User: The target is a DUF357 domain-containing protein from Methanomicrobiales, possibly just one domain of it. The binder is a nanobody, with both chains numbered sequentially.

Target: MLEKVKVPPEVYRELVAINREIHYTTDYGQIIRKAEDNGYLHAAKWLEENEDLYRRGFARGFEPSS

Starting nanobody: QVQLQESGGGLVQAGGSLRLSCAASGTVFSIQYAGWYRQAPGKERELVASINSDGKTRYADSVKGRFTISRDNAKNTVYLQMNSLKPEDTAVYYCAVLVQRSPDDPRLYVYWGQGTQVTVSS

The two are predicted to dock like this:
């Protein structure tokens, strides 16, 4: 069983908000642009730095770290 | 706490240039991400340019080649150099920053400026 990807709580909340507006996608640039356009700066920074973790989280799910 | 002071806006003729500044003061250890946004009346706010902690930049297609985001870490200040301005660039411009307030606090905090008007006349 593959573990969900842990992300900082602020990043998690913003990723969830993005997913409610559009489904997560393998178009990594589109997700970054969506985070930036909505002013979700925690997610925008995290996404720019963590492409591999985003792709894993797309496949496995995300959860907030403590 | 952190305060942002924006400056550099104003009225300019098409083809002209302006340089916006956004100075962060207070408990600022480092700026981890910064962006300039703009909003024209009746339109949605849009990202114009962003810069991350290692200096990588991103731009909206409508401003590529004309605008340059930069930062001075010693001054905790983010800049937007706007060249070849067009009437379509008329908007209120806002800076937004993601700040680490202390080396001992891993949390990052978002701050928005009050906005500065840029008006480009034909």

Where does it sit?

Reply: On a mostly helical patch, where the target's acidic E36 and E48 and basic R33 and K45 accompany G39, L41, H42 and A44. All structures and binding effects here come from prediction, not laboratory tests.

User: The starting design is our first baseline. Binder Q32, in CDR1, rests against target K45. Is the Q32A variant predicted to bind weaker or stronger?

Reply: Probably neither; the prediction is roughly equal. Alanine still touches K45, so glutamine's amide seems to add little here. The baseline stays.

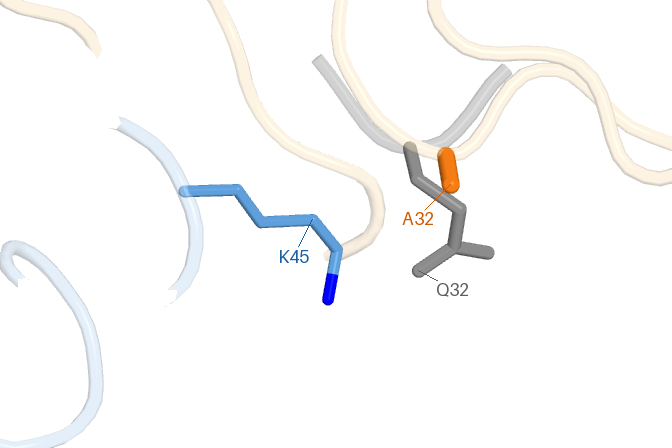
Q32A beside target K45, with the old side chain gray, the new one orange and target residues blue. These views use one predicted model apiece and draw its polar contacts as dashes; the text counts only contacts that most of the models share.

User: In CDR3, binder V97 grazes target L41, while L98 lies against target L41, H42 and K45. How would predicted binding shift with V97M and L98T?

Reply: It is predicted to weaken sharply, with no reliable pose. Threonine may cover that patch poorly, but methionine could also be responsible.

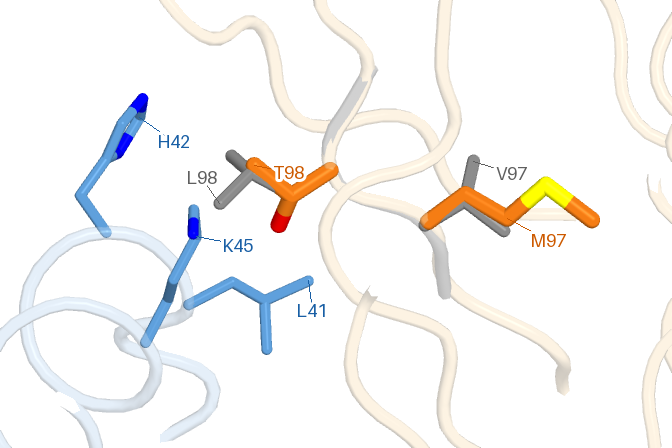
V97M and L98T laid onto the earlier pose, with target L41, H42 and K45.

User: Binder S50, in CDR2, hydrogen-bonds to target E36. Claim: S50N with L98G, replacing that same leucine, is predicted to bind better than the baseline. Agree or disagree?

Reply: Disagree; it is predicted to bind worse, and its placement is uncertain. Glycine removes a hydrophobic side chain and asparagine alters a hydrogen-bond donor, so either could hurt.

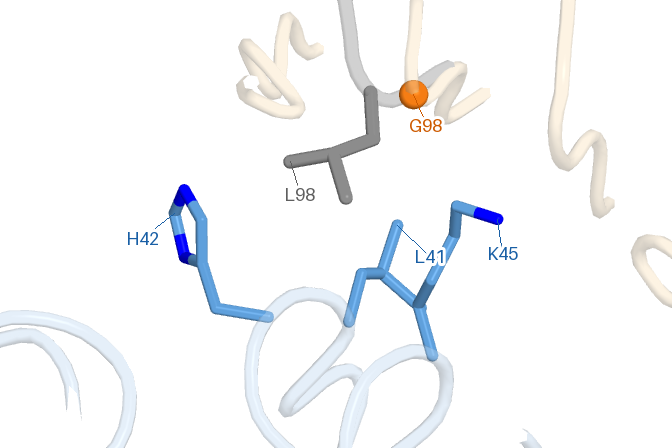
L98G near target L41, H42 and K45.

User: Binder R58, in CDR2, forms salt bridges with target E36 and E48, touches target I32 and sits near the like-charged target R33. Is R58Y expected to bind weaker or stronger?

Reply: Weaker, the prediction says. No convincing pose emerges. Losing the salt bridges probably outweighs any relief from repulsion.

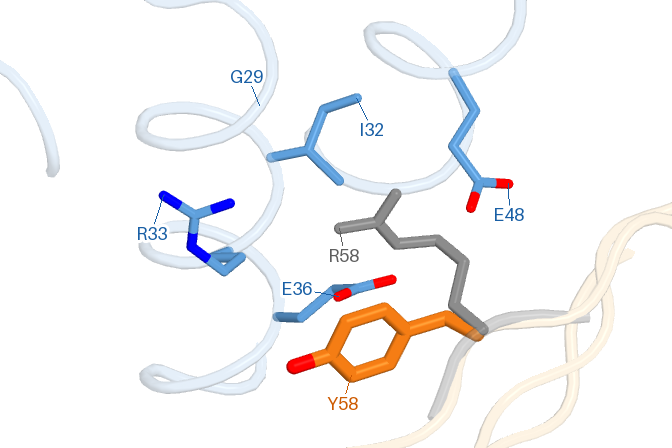
R58Y laid onto the earlier pose, with target I32, R33, E36 and E48.

User: Binder D54, also in CDR2, has no consistent target contact. How would modelled binding shift with D54G?

Reply: It is predicted to strengthen, and D54G joins the baseline. Glycine makes no steady contact either, so the contacts don't explain the gain.

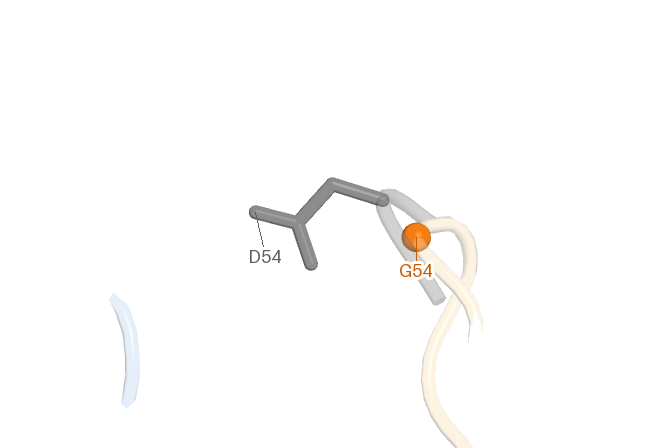
D54G, with no target residue close enough to draw.

User: Binder N52 touches and hydrogen-bonds to target E48, and L98 still covers target L41, H42 and K45. Claim: N52Y with L98F is expected to bind better. Agree or disagree?

Reply: Disagree; predicted binding is far worse, without a dependable pose. Either aromatic ring might be too bulky for its place.

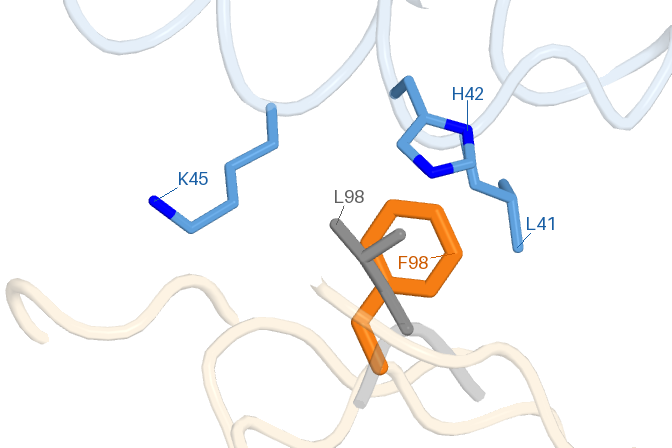
L98F near target L41, H42 and K45.

User: Binder R58 pairs with target E36, and Y109 in CDR3 brushes target H42. Is R58I with Y109W predicted to bind weaker or stronger?

Reply: Much weaker, as modelled, and the placement is unreliable. Isoleucine cannot form the salt bridge, which fits the R58Y result, though tryptophan may contribute.

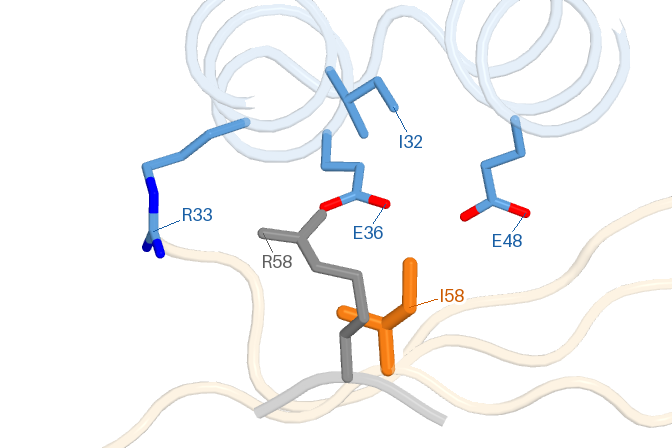
R58I near target I32, R33, E36 and E48.

User: How would predicted binding shift with N52S alone, changing the binder's hydrogen-bond partner for target E48?

Reply: It would probably not shift, so the baseline stays. Serine hardly reaches E48, and binder Y33 loses touch with target L41. The asparagine's hydrogen bond appears dispensable.

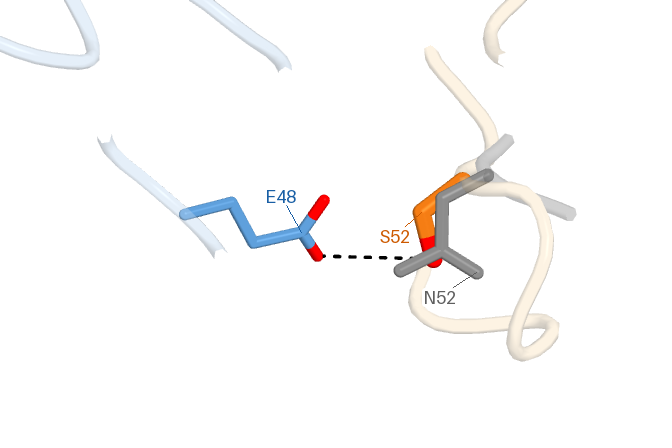
N52S beside target E48.

User: Binder Y33, in CDR1, hydrogen-bonds to target E36 and lies against it and target L41, A44 and K45. Binder K56 just reaches target E48. Claim: Y33H with K56R is expected to bind better. Agree or disagree?

Reply: Agree, it is predicted to bind better, and both mutations enter the baseline. Histidine keeps only the E36 contacts, while R56 forms a salt bridge with E48. Binder Q32 gains a hydrogen bond to target K45, binder R58 and V110 now touch target R33 and H42 respectively, and binder L47 leaves E36. The added polar bonds may offset the lost packing, but neither mutation can be credited alone.

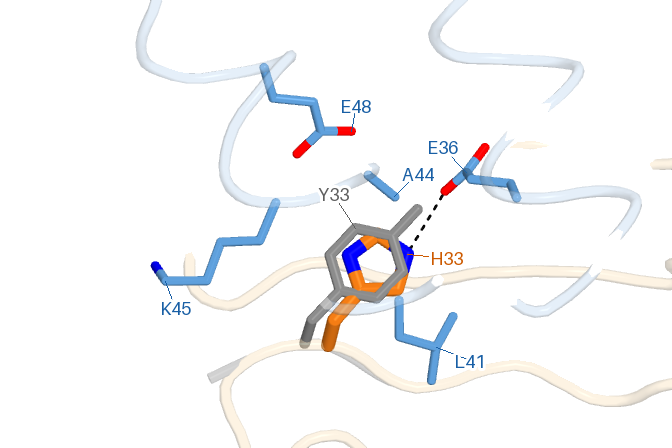
Y33H among target E36, L41, A44, K45 and E48.

User: Binder H33 now hydrogen-bonds to target E36, and N52 to target E48. Is H33K with N52R expected to bind weaker or stronger?

Reply: Much weaker, by the prediction. Both new residues form salt bridges with E36, and R52 also with E48. However, binder S50 loses its bond to E36, binder Q32 leaves target K45, and binder E44 approaches the like-charged target E21. Crowding positive side chains around the same glutamates may disrupt the surrounding contacts.

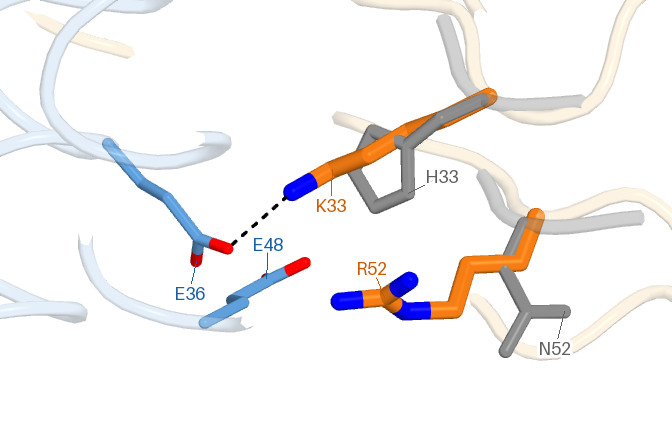
H33K and N52R with target E36 and E48, the old binder laid onto the new pose.

User: Binder L108 touches target K45 and hydrogen-bonds through its backbone to target H42, which binder Y109 skims. How would computed binding shift with L108I and Y109R?

Reply: It is expected to weaken greatly. Isoleucine keeps those contacts and also leans on H42, while arginine only skims it. Binder Q32 loses its hydrogen bond to K45, but that hardly explains so large a drop.

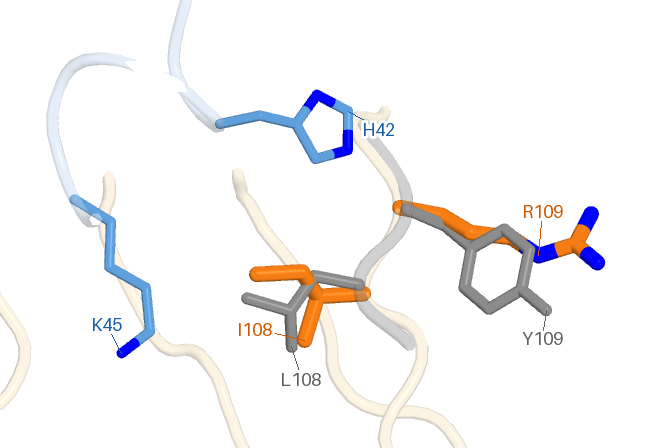
L108I and Y109R beside target H42 and K45.

User: Binder Q32 both touches and hydrogen-bonds to target K45. Claim: Q32P is expected to bind better. Agree or disagree?

Reply: Disagree; it is predicted to bind worse. Proline touches K45 without the hydrogen bond. Since alanine was tolerated earlier, either that newer bond now matters or proline strains the loop.

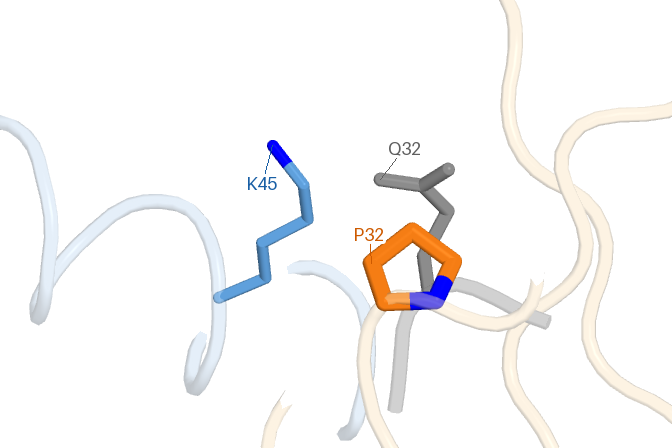
Q32P beside target K45.

User: Is Q32L with S50G predicted to bind weaker or stronger? The current binder residues hydrogen-bond to target K45 and E36, respectively.

Reply: Far weaker, as modelled, with no trustworthy pose. Neither new side chain can hydrogen-bond, a plausible cause, though their effects can't be separated.

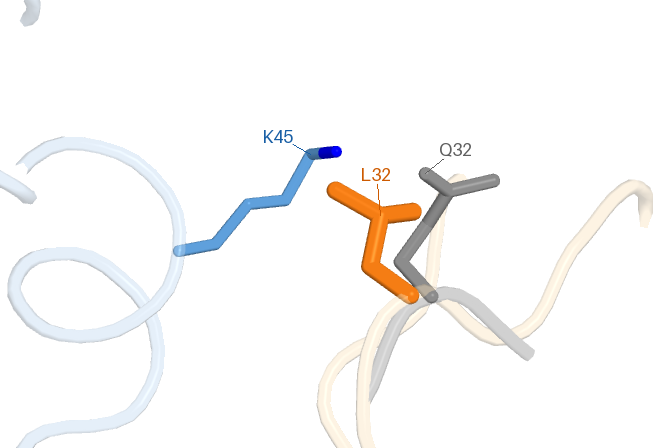
Q32L laid onto the earlier pose, beside target K45.

User: Binder H33 rests on target E36 and hydrogen-bonds to it. How would modelled binding shift with H33A?

Reply: It is predicted to weaken severely. Alanine makes no lasting contact, the pose moves, and binder S50 loses E36 too. Position 33 seems to anchor the nanobody on that glutamate.

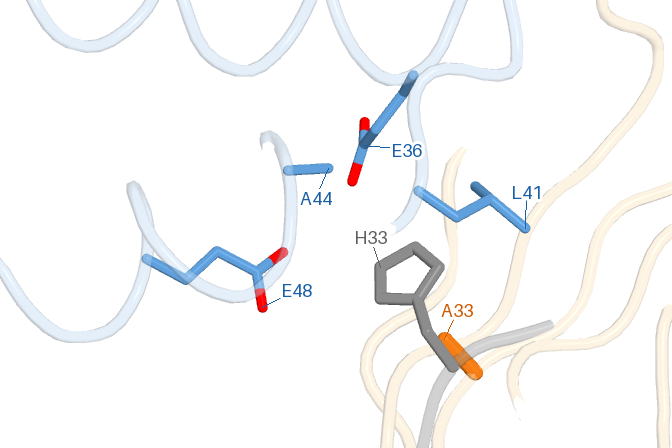
H33A near target E36, L41, A44 and E48.

User: Binder R58 now forms salt bridges with target E36 and D37, hydrogen-bonds to the backbone of target R33, and lies along R33 and E36. Claim: R58F is expected to bind better. Agree or disagree?

Reply: Disagree; the prediction is far worse. The nanobody shifts, phenylalanine lands on target H23, and binder Y37 and W112 stop packing against target G39. Arginine's polar network probably helps set the orientation.

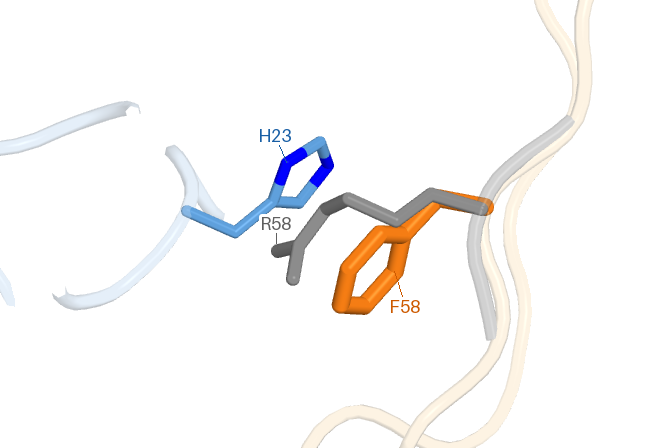
R58F beside target H23, the old binder laid onto the new pose.

User: Binder Q32 and H33 hydrogen-bond to target K45 and E36, respectively. Is Q32E with H33K expected to bind weaker or stronger?

Reply: Stronger, the prediction says, and both join the baseline. Binder E32 forms a salt bridge with K45. Binder K33 pairs with target E36 and E48 and stretches across target L41 and A44. Binder L47 regains E36, while R56 gives up E48. Matching charges on both sides probably helps, and K33's different fate alongside N52R suggests that its neighbors matter.

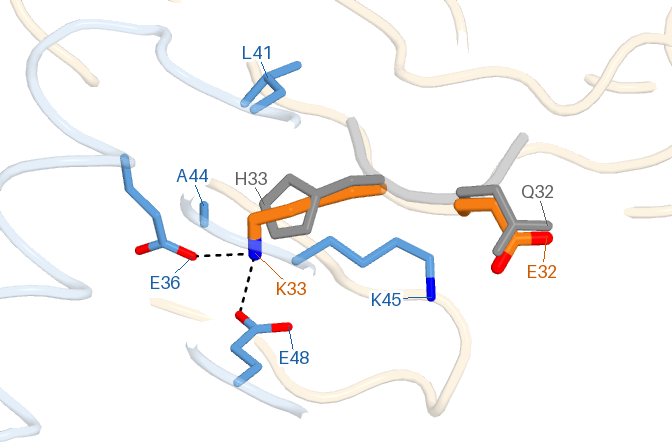
Q32E and H33K among target E36, L41, A44, K45 and E48.

User: Binder S50 hydrogen-bonds to target E36, and Y109 brushes target H42. How would predicted binding shift with S50T and Y109F?

Reply: It would probably not shift, and the baseline holds. Threonine touches E36 without the hydrogen bond, and phenylalanine still brushes H42. Binder L47 moves from E36 to target D37, and binder R58 stops packing against E36. These conservative swaps seem tolerable together.

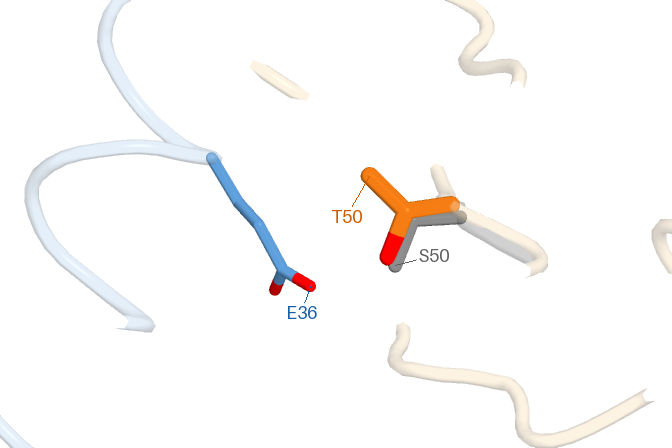
S50T beside target E36.

User: Binder R58 still holds target E36, D37 and the backbone of target R33. Claim: R58K is expected to bind better. Agree or disagree?

Reply: Disagree; it is predicted to bind far worse. Lysine pairs with target E36 and E48 but loses D37 and R33, and binder K33 slips off target L41. Charge alone seems insufficient: arginine's broad guanidinium group can bond in several directions at once.

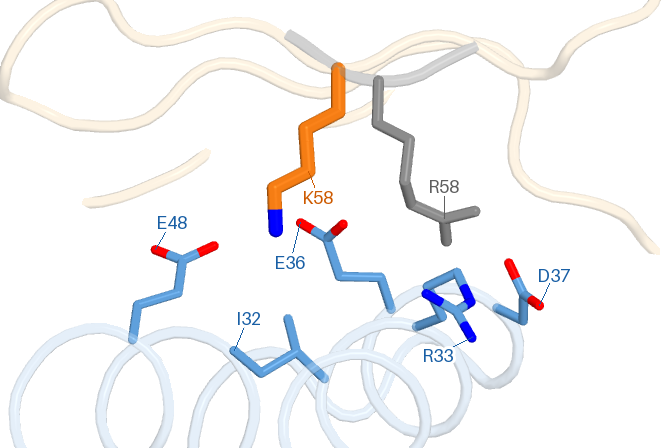
R58K near target I32, R33, E36, D37 and E48.

User: Binder E32 has its salt bridge with target K45, and V110 in CDR3 lies against target L41 and H42. Is E32Q with V110T predicted to bind weaker or stronger?

Reply: Weaker, as modelled. Glutamine merely touches K45, threonine trades its packing for a hydrogen bond to H42, and binder K33 loses L41. The missing charge pair, the reduced hydrophobic cover or both could be responsible.

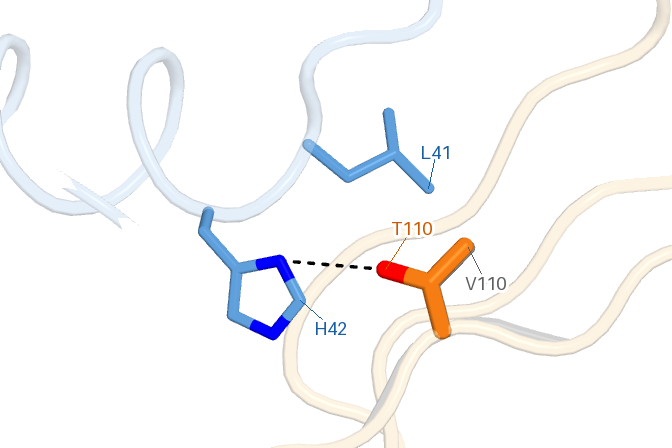
V110T beside target L41 and H42.

User: Which design is best overall, and what does this target want?

Reply: The best carries Q32E, Y33K, D54G and K56R. It is predicted to bind far better than the start, with a confidently modelled interface.

Final nanobody: QVQLQESGGGLVQAGGSLRLSCAASGTVFSIEKAGWYRQAPGKERELVASINSGGRTRYADSVKGRFTISRDNAKNTVYLQMNSLKPEDTAVYYCAVLVQRSPDDPRLYVYWGQGTQVTVSS

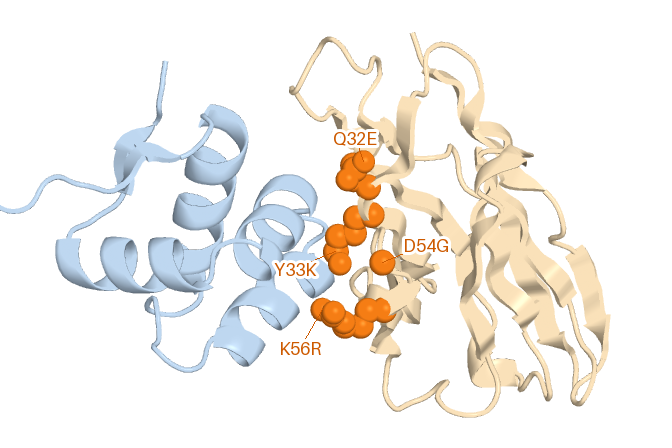
The whole final complex, with the target pale blue, the binder pale orange and side chains that differ from the start as orange spheres.

The predictions favor complementary charges beside a hydrophobic patch. Binder position 58 needs arginine, for target E36, D37 and the R33 backbone. Position 33 needs a side chain that bonds to E36, and the best design pairs lysine there with glutamate at 32, facing target K45. Serine at 50 adds another bond to E36, though threonine appears tolerable.

Aliphatic binder residues L98, L108 and V110 cover target L41, H42 and K45, while framework Y37 and W112 meet target G39. Every variant changing those three aliphatic residues fared worse, although always with a second mutation. Glycine at binder position 54 is favored for reasons the contacts don't reveal.

The predictions argue against replacing binder R58, even with lysine, and against alanine at 33, proline at 32, or arginine at 52 alongside lysine at 33.